Biochemist: The target is L-threonylcarbamoyladenylate synthase from Mucispirillum.

Target sequence: MLVLKENIDNLAEVFNISARENIPLIFPTDTIYGIGASISSILANQEIYKIKKRPEHKPFPILAGSFEQAELIADFKSLNSTNYKFICENYNKYITFIIKANESLPDIFKKDNKVAVRIPNKKILCKSLLLHGFPVSATSVNESGQNFLNNISYIIRDFDKIKLFIEGCTIQNISSSIYDISGENIVKIR

Starting binder: GMTKKERAQKYFILAMKYVQQIPEARLAGEGTEPILKAMRKELKDNGVDVKEYMKHFNKVLKLIP

Modelled complex:
């Protein structure tokens, strides 16, 4: 079990270890603590479904450090001008956006050819994602259908199958809002 | 054979596999030639469409530090 305090280098290093070893990690985001893995590791992301007992038809949100990094997974060119303006003006407001997925994105990350993507409002996290080089999935720390944990001591106690942890601060301390902007209209989901 | 979608996904995954090794090699003061050599061998051994694959590789490579 590895537990490191949050800073840009430690978080990027643990993202790299997770990708190389094909194992998930738990880390603080701008909203709440998340369980995640680099999109470069299909195996690590599959393991998260097992740990959470989550149906495979419910893909995880994916965190990107910039719009440019988000373009690896989401088809921003498919957005109409209204929806593109909406995400440009609101991306840092703790919102997850459902957008048409790039064709090359593996099916584990998408549903109905759409991907859930968020650019965190947390500079340390965004810089770490850019240093790592790939977006990282992030879902709440709970078994499916249960309330999420957001305290690192309880998380480590209850999720001891996870071997990689970053201890740090969350900002909003509630889950993100979700908007589907993949179609003609902006649709609030949550 | 593989569909266009299946090929795009396979090439994206393969590109990520090799690109993710580059930052660590650079930090260790090592050249990237062993990584690229291993990649080219895998492309050849599996009959990969190199031109199509390199579009994915270069897109992914552009975003690492």
């Amino acid at each position: 079990m590895l537990v490191l305090k949050e800073n840009i280098d430690n978080l990027a290093e643990v993202f790299n270890i997770s990708a190389r070893e094909n194992i998930p990690l738990i880390f603080p985001t701008d909203t709440i603590y998340g369980i995640g893995a680099s999109i470069s590791s299909i195996l690590a992301n599959q393991e998260i479904y097992k740990i959470k007992k989550r149906p495979e038809h419910k893909p995880f949100p994916i965190l990107a450090g910039s719009f440019e990094q988000a373009e690896l997974i989401a088809d921003f060119k498919s957005l109409n001008s209204t929806n593109y303006k909406f995400i440009c003006e609101n991306y840092n407001k703790y919102i997850t956006f459902i957008i048409k997925a790039n064709e090359s994105l593996p099916d584990i990350f998408k549903k109905d050819n759409k991907v859930a993507v968020r650019i965190p409002n947390k500079k340390i996290l965004c810089k770490s994602l850019l240093l790592h080089g790939f977006p990282v999935s992030a879902t709440s720390v709970n078994e499916s259908g249960q309330n999420f944990l957001n305290n690192i001591s309880y998380i480590i106690r209850d999720f001891d199958k996870i071997k990689l942890f970053i201890e740090g601060c969350t900002i909003q301390n509630i889950s993100s809002s979700i908007y589907d902007i993949s179609g003609e209209n902006i649709v609030k989901i949550r | 054979g593989m569909t266009k979608k299946e090929r795009a996904q396979k090439y994206f995954i393969l590109a990520m596999k090799y690109v993710q090794q580059i930052p660590e090699a650079r930090l260790a003061g090592e050249g990237t030639e062993p990584i690229l050599k291993a990649m080219r061998k895998e492309l050849k051994d599996n009959g990969v469409d190199v031109k199509e694959y390199m579009k994915h590789f270069n897109k992914v490579l552009k975003l690492i530090p």

All structures and outcomes here are computed, and none has been measured.

The first candidate is Q20E/E24L. Binder Q20 hydrogen-bonds to target S40 and touches F134, while binder E24 forms a salt bridge with target R20. True or false: these changes are predicted to favor binding.

Structural biologist: False; they strongly disfavor it, and no reliable pose emerges. Glutamate lacks the amide's hydrogen-bond donor and leucine cannot form a salt bridge, so either could be responsible.

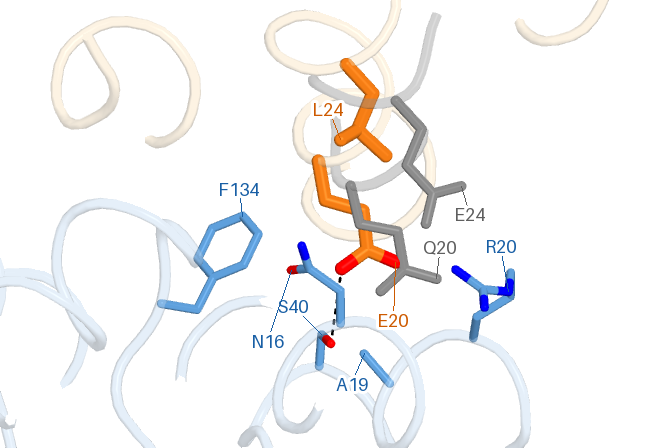
Q20E/E24L near target R20, S40 and F134, with old side chains gray, new ones orange and target residues blue. Only one of the repeated predictions is pictured each time, with dashes for its possible hydrogen bonds; the text goes by what most predictions agree on, which may be fewer bonds.

Biochemist: In I13Q/P65F, the isoleucine rests against target P106 and the proline against L131. Does predicted binding exceed, match or fall short of the running best?

Structural biologist: It falls far short. Q13 shifts to target I42, F65 finds no steady partner, and binder K5 and F12 lose contacts too. Disturbed nonpolar packing is a plausible cause.

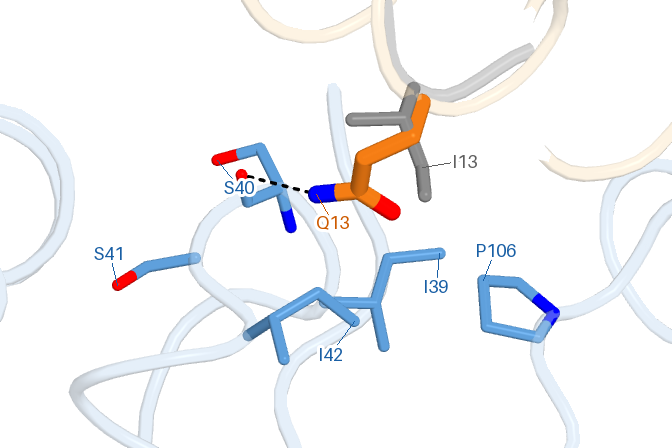
I13Q near target I42 and P106.

Biochemist: Does Q20N, shortening the amide that reaches target S40 and F134, improve or worsen predicted binding?

Structural biologist: It worsens it greatly. N20 still touches target F134 but loses the S40 hydrogen bond, probably for lack of reach. Binder F12 and K59 also lose contacts.

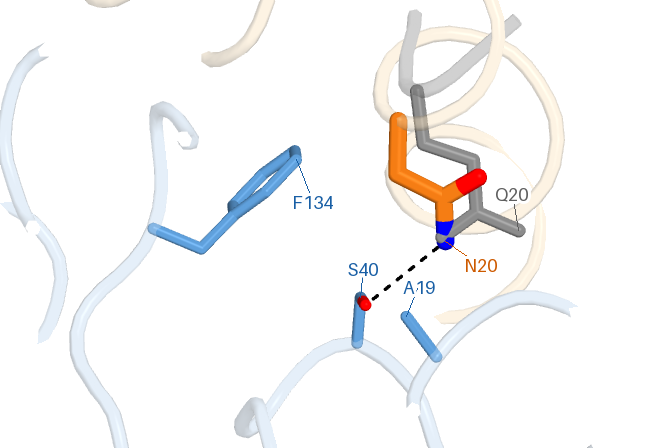
Q20N near target S40 and F134.

Biochemist: A8S/Q20D alters that glutamine and an alanine lying against target S104. Is the prediction better, worse or the same?

Structural biologist: Far worse, without a dependable pose. Aspartate is short and charged, so it may miss target S40, though the serine could also contribute.

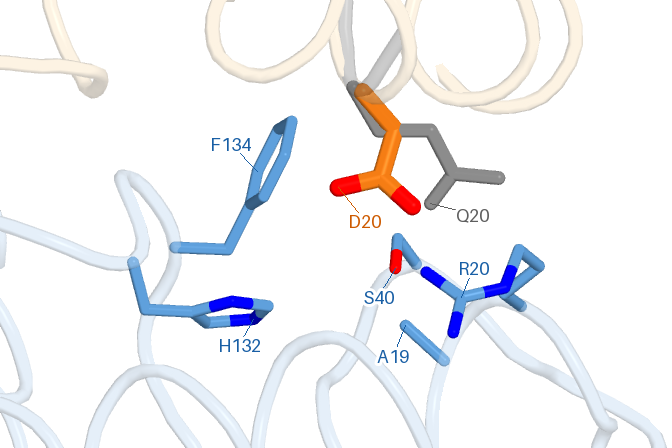
Q20D, overlaid on the earlier pose, near target S40 and F134.

Biochemist: Does E24D, shortening the acid paired with target R20, reduce predicted affinity?

Structural biologist: No, it seems to increase, and E24D joins the running best. The salt bridge remains, so the contacts don't explain the gain; perhaps a shorter chain gives up less freedom on pairing.

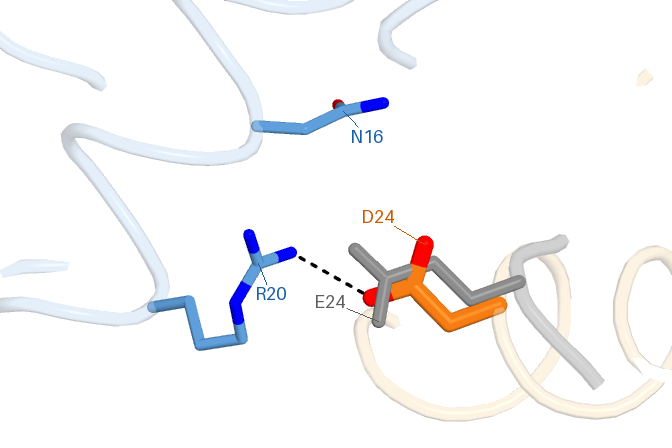
E24D near target N16 and R20.

Biochemist: Next is H56F/K59R. H56 grazes target S104, while K59 touches target L72 and hydrogen-bonds to the E71 backbone. True or false: predicted binding drops below the running best.

Structural biologist: True. F56 settles against target S104, but R59 also turns to S104, leaving E71 and L72, and binder F12 loses target P106. Those losses may outweigh the new contacts.

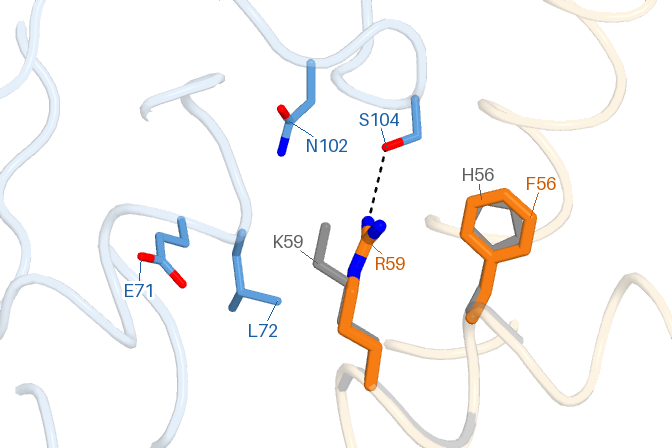
H56F/K59R near target E71, L72 and S104.

Biochemist: In M16Q/L63Q, the methionine contacts target I39, S40 and F134, and the leucine E68 and L72. True or false: the prediction favors this pair.

Structural biologist: False; it is strongly disfavored, and the pose becomes uncertain. An amide probably suits the greasy I39 and F134 poorly, but neither change is isolated.

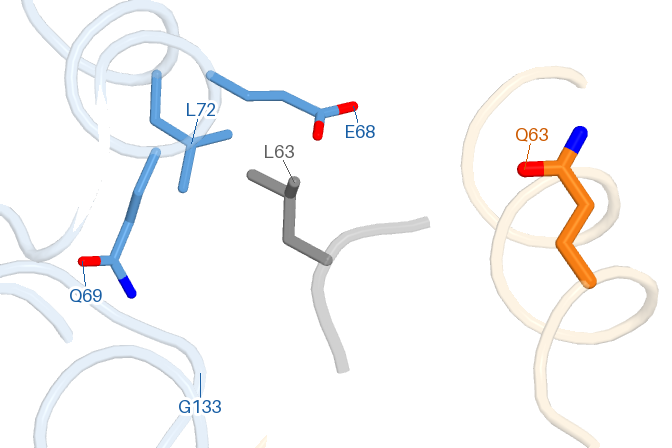
L63Q, overlaid on the earlier pose, near target E68 and L72.

Biochemist: Q20N returns, now alongside D24, with the glutamine still meeting target S40 and F134. Does it retain, exceed or fall short of the running best's predicted binding?

Structural biologist: It falls short. Again asparagine keeps target F134 and loses S40, supporting the idea that this hydrogen bond needs glutamine's length.

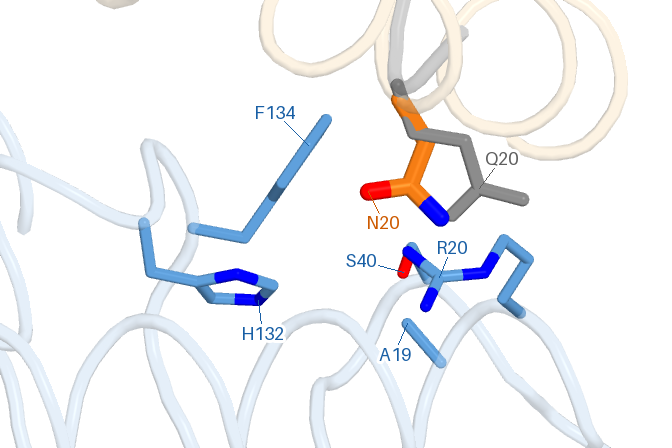
Q20N near target R20, S40 and F134.

Biochemist: Does A8Y, replacing the methyl against target S104, help or hurt predicted binding?

Structural biologist: It hurts badly, leaving no trustworthy pose. The binder's first helix probably lies too close to this target loop to admit a ring.

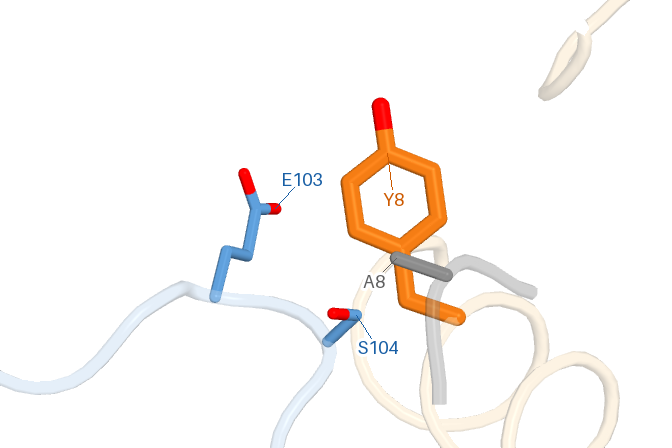
A8Y near target E103 and S104.

Biochemist: Binder Q9 lies along target S104, L105 and P106, hydrogen-bonding to D107 and the L105 backbone. Is Q9M predicted to be better, worse or the same?

Structural biologist: Far worse, with no settled pose. Methionine may crowd those polar groups while offering them no hydrogen bonds.

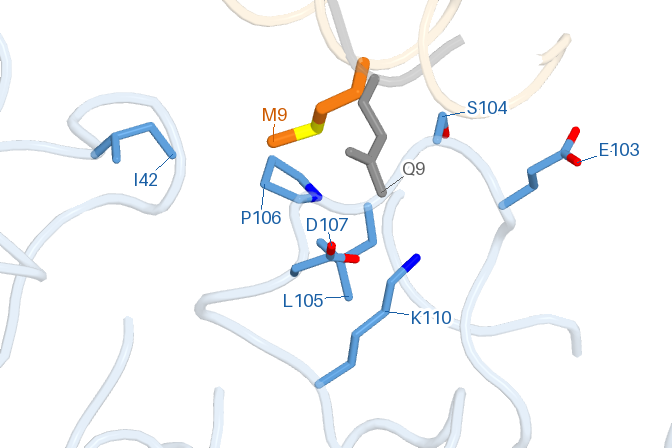
Q9M, overlaid on the earlier pose, near target L105, P106 and D107.

Biochemist: In H56Y/V60M, the histidine skims target S104 and the valine touches F134. Does predicted affinity fall?

Structural biologist: No, it seems to rise, and both changes carry forward. Y56 sits against target S104 and M60 against F134, although binder Q20 loses its F134 contact. The larger side chains may fill gaps, but I cannot divide the credit.

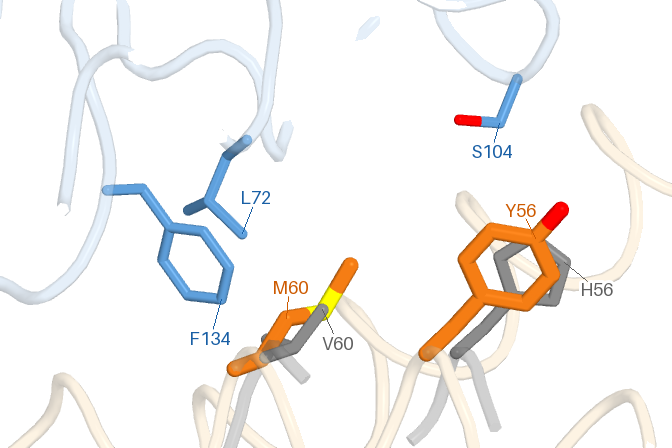
H56Y/V60M near target S104 and F134.

Biochemist: Binder P23 has no steady target contact. True or false: with P23R, the binder is expected to bind less well.

Structural biologist: False; it is expected to bind better, and R23 stays. It touches and hydrogen-bonds to target N16 and H132, including the H132 backbone. These bonds apparently outweigh repulsion from nearby target R20, and removing proline may also steady the helix.

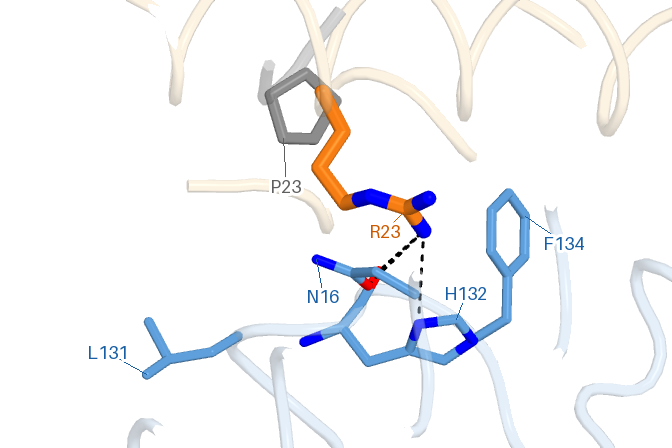
P23R near target N16 and H132.

Biochemist: Q9A trims the glutamine that follows target S104 to P106 and bonds to L105 and D107. True or false: this favors predicted binding.

Structural biologist: False; it looks unaffected, so Q9 stays. Alanine only brushes target S104, suggesting those hydrogen bonds are dispensable here. Methionine's problem was more likely a poor fit, though it was tried in an earlier design.

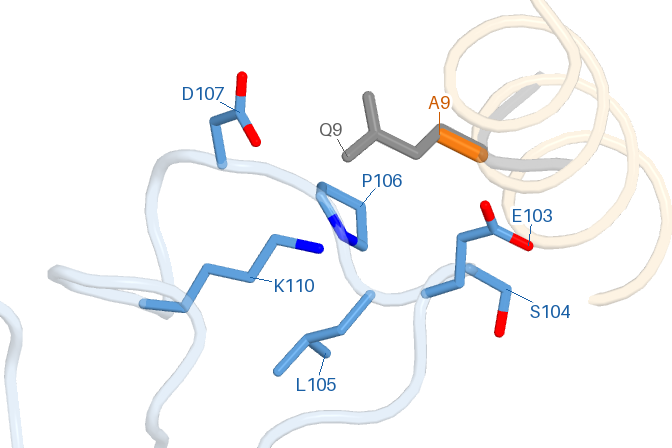
Q9A near target S104, L105 and D107.

Biochemist: In R23Q/L63T, the arginine bonds to target N16 and H132, and the leucine touches E68 and L72. Does predicted binding exceed, match or trail the running best?

Structural biologist: It trails. T63 keeps both partners and adds target Q69, while Q23 makes only a backbone hydrogen bond to target L131. Despite added contacts from binder Q20 and P65, losing arginine's network probably costs more.

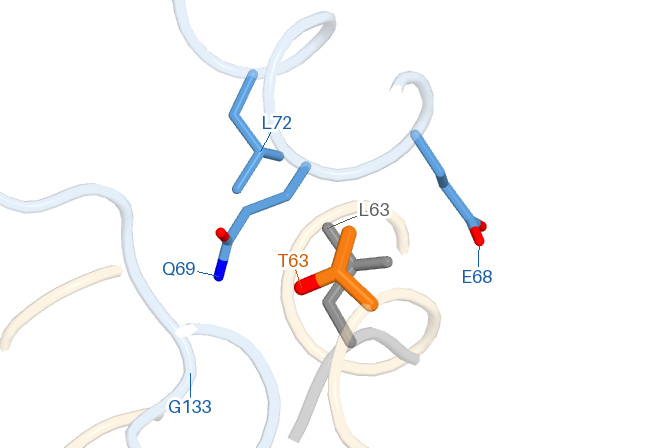
L63T near target E68, Q69 and L72.

Biochemist: R23Y/P65V replaces the same arginine and the proline against target L131. Does that improve or worsen predicted binding?

Structural biologist: It worsens it. Y23 touches target H132 and bonds to the L131 backbone but misses N16, while V65 has no lasting contact. Either loss could matter.

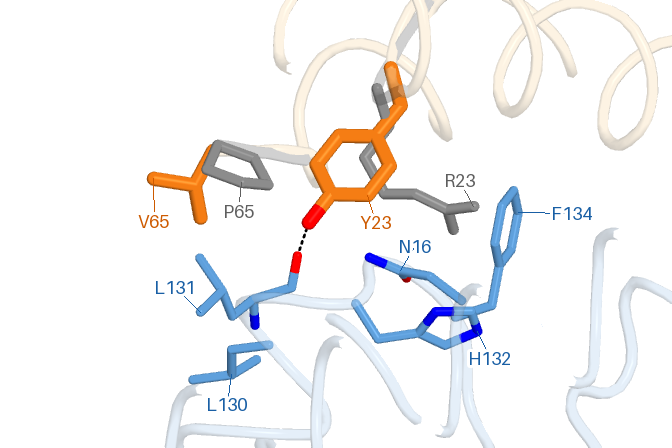
R23Y/P65V near target N16, L131 and H132.

Biochemist: A8M/R23Q changes the alanine against target S104 and the arginine at N16 and H132. Is the prediction better, worse or the same?

Structural biologist: Far worse. M8 contacts target E103 and S104, and Q23 bonds to the L131 and H132 backbones but not N16. The drop exceeds that of R23Q/L63T, hinting again at crowding around binder position 8.

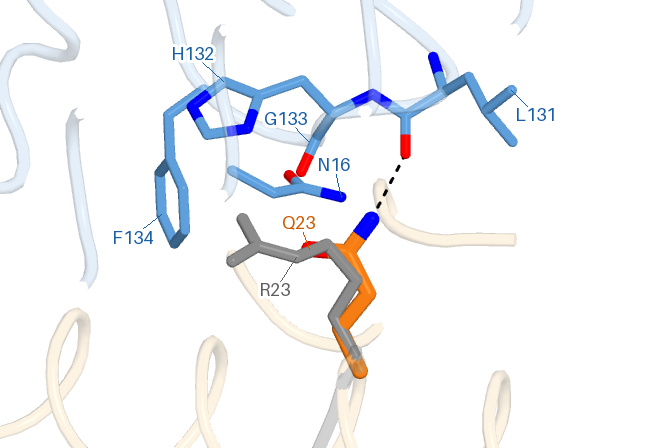
R23Q near target N16, L131 and H132.

Biochemist: Does L63N, replacing the leucine against target E68 and L72, reduce predicted affinity?

Structural biologist: No, it seems steady, and L63 stays. Asparagine keeps only target L72. This tolerance of polarity suggests, without proving it, that M16Q was the costlier half of M16Q/L63Q.

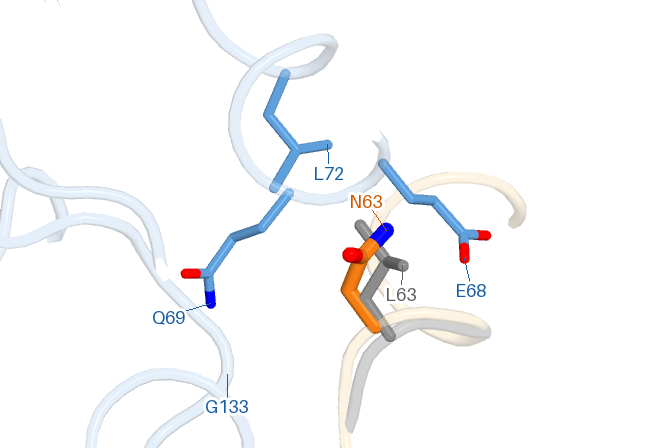
L63N near target E68 and L72.

Biochemist: I13V shortens the side chain against target P106. True or false: predicted binding falls below the running best.

Structural biologist: False; it holds about level, and I13 stays. Valine only grazes target P106, so close packing there seems optional.

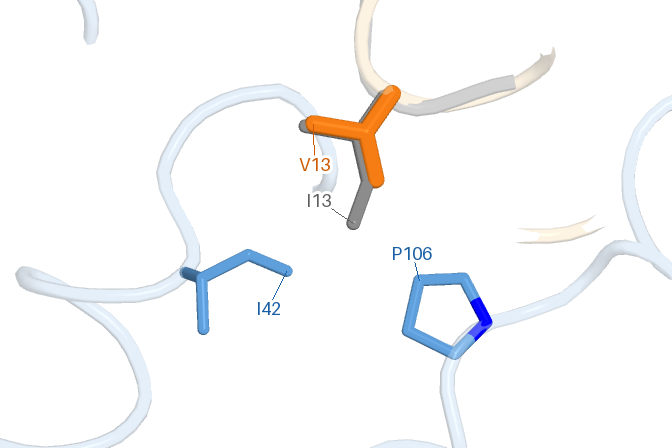
I13V near target I42 and P106.

Biochemist: Which design is best overall?

Structural biologist: The one carrying P23R/E24D/H56Y/V60M. Its predicted interface is confident and far better than the starting one.

Final binder: GMTKKERAQKYFILAMKYVQQIRDARLAGEGTEPILKAMRKELKDNGVDVKEYMKYFNKMLKLIP

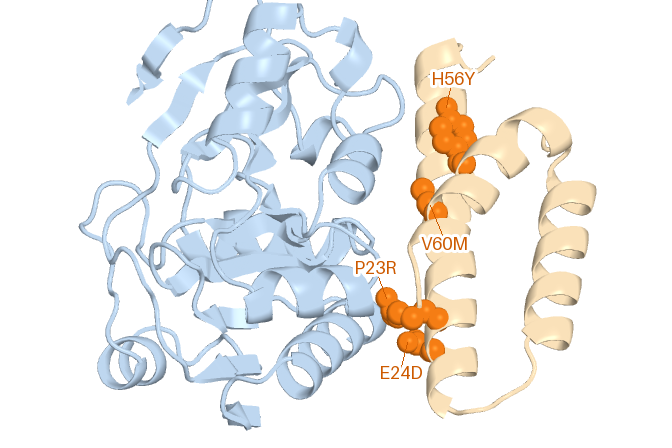
The final complex, target pale blue and binder pale orange, with side chains that differ from the start as orange spheres.

Biochemist: What does this target want from a binder?

Structural biologist: The predictions favor a nonpolar center, with binder F12, M16, V19 and M60 covering target I39, L72, P106 and F134, though none was changed alone. Beside it, they favor polar side chains of the right length: glutamine at binder position 20 for target S40, arginine at 23 for N16 and H132, and aspartate at 24 for R20. Near target S104, they favor small alanine at binder position 8 and, together with M60, tyrosine at 56.

Binder positions 9, 13 and 63 tolerate alanine, valine and asparagine respectively, with no predicted gain. The changes to avoid are bulk at 8, methionine at 9 and a shorter amide at 20. On evidence from paired changes only, the predictions also discourage an acid at 20, glutamine at 16, and replacing K59 or P65.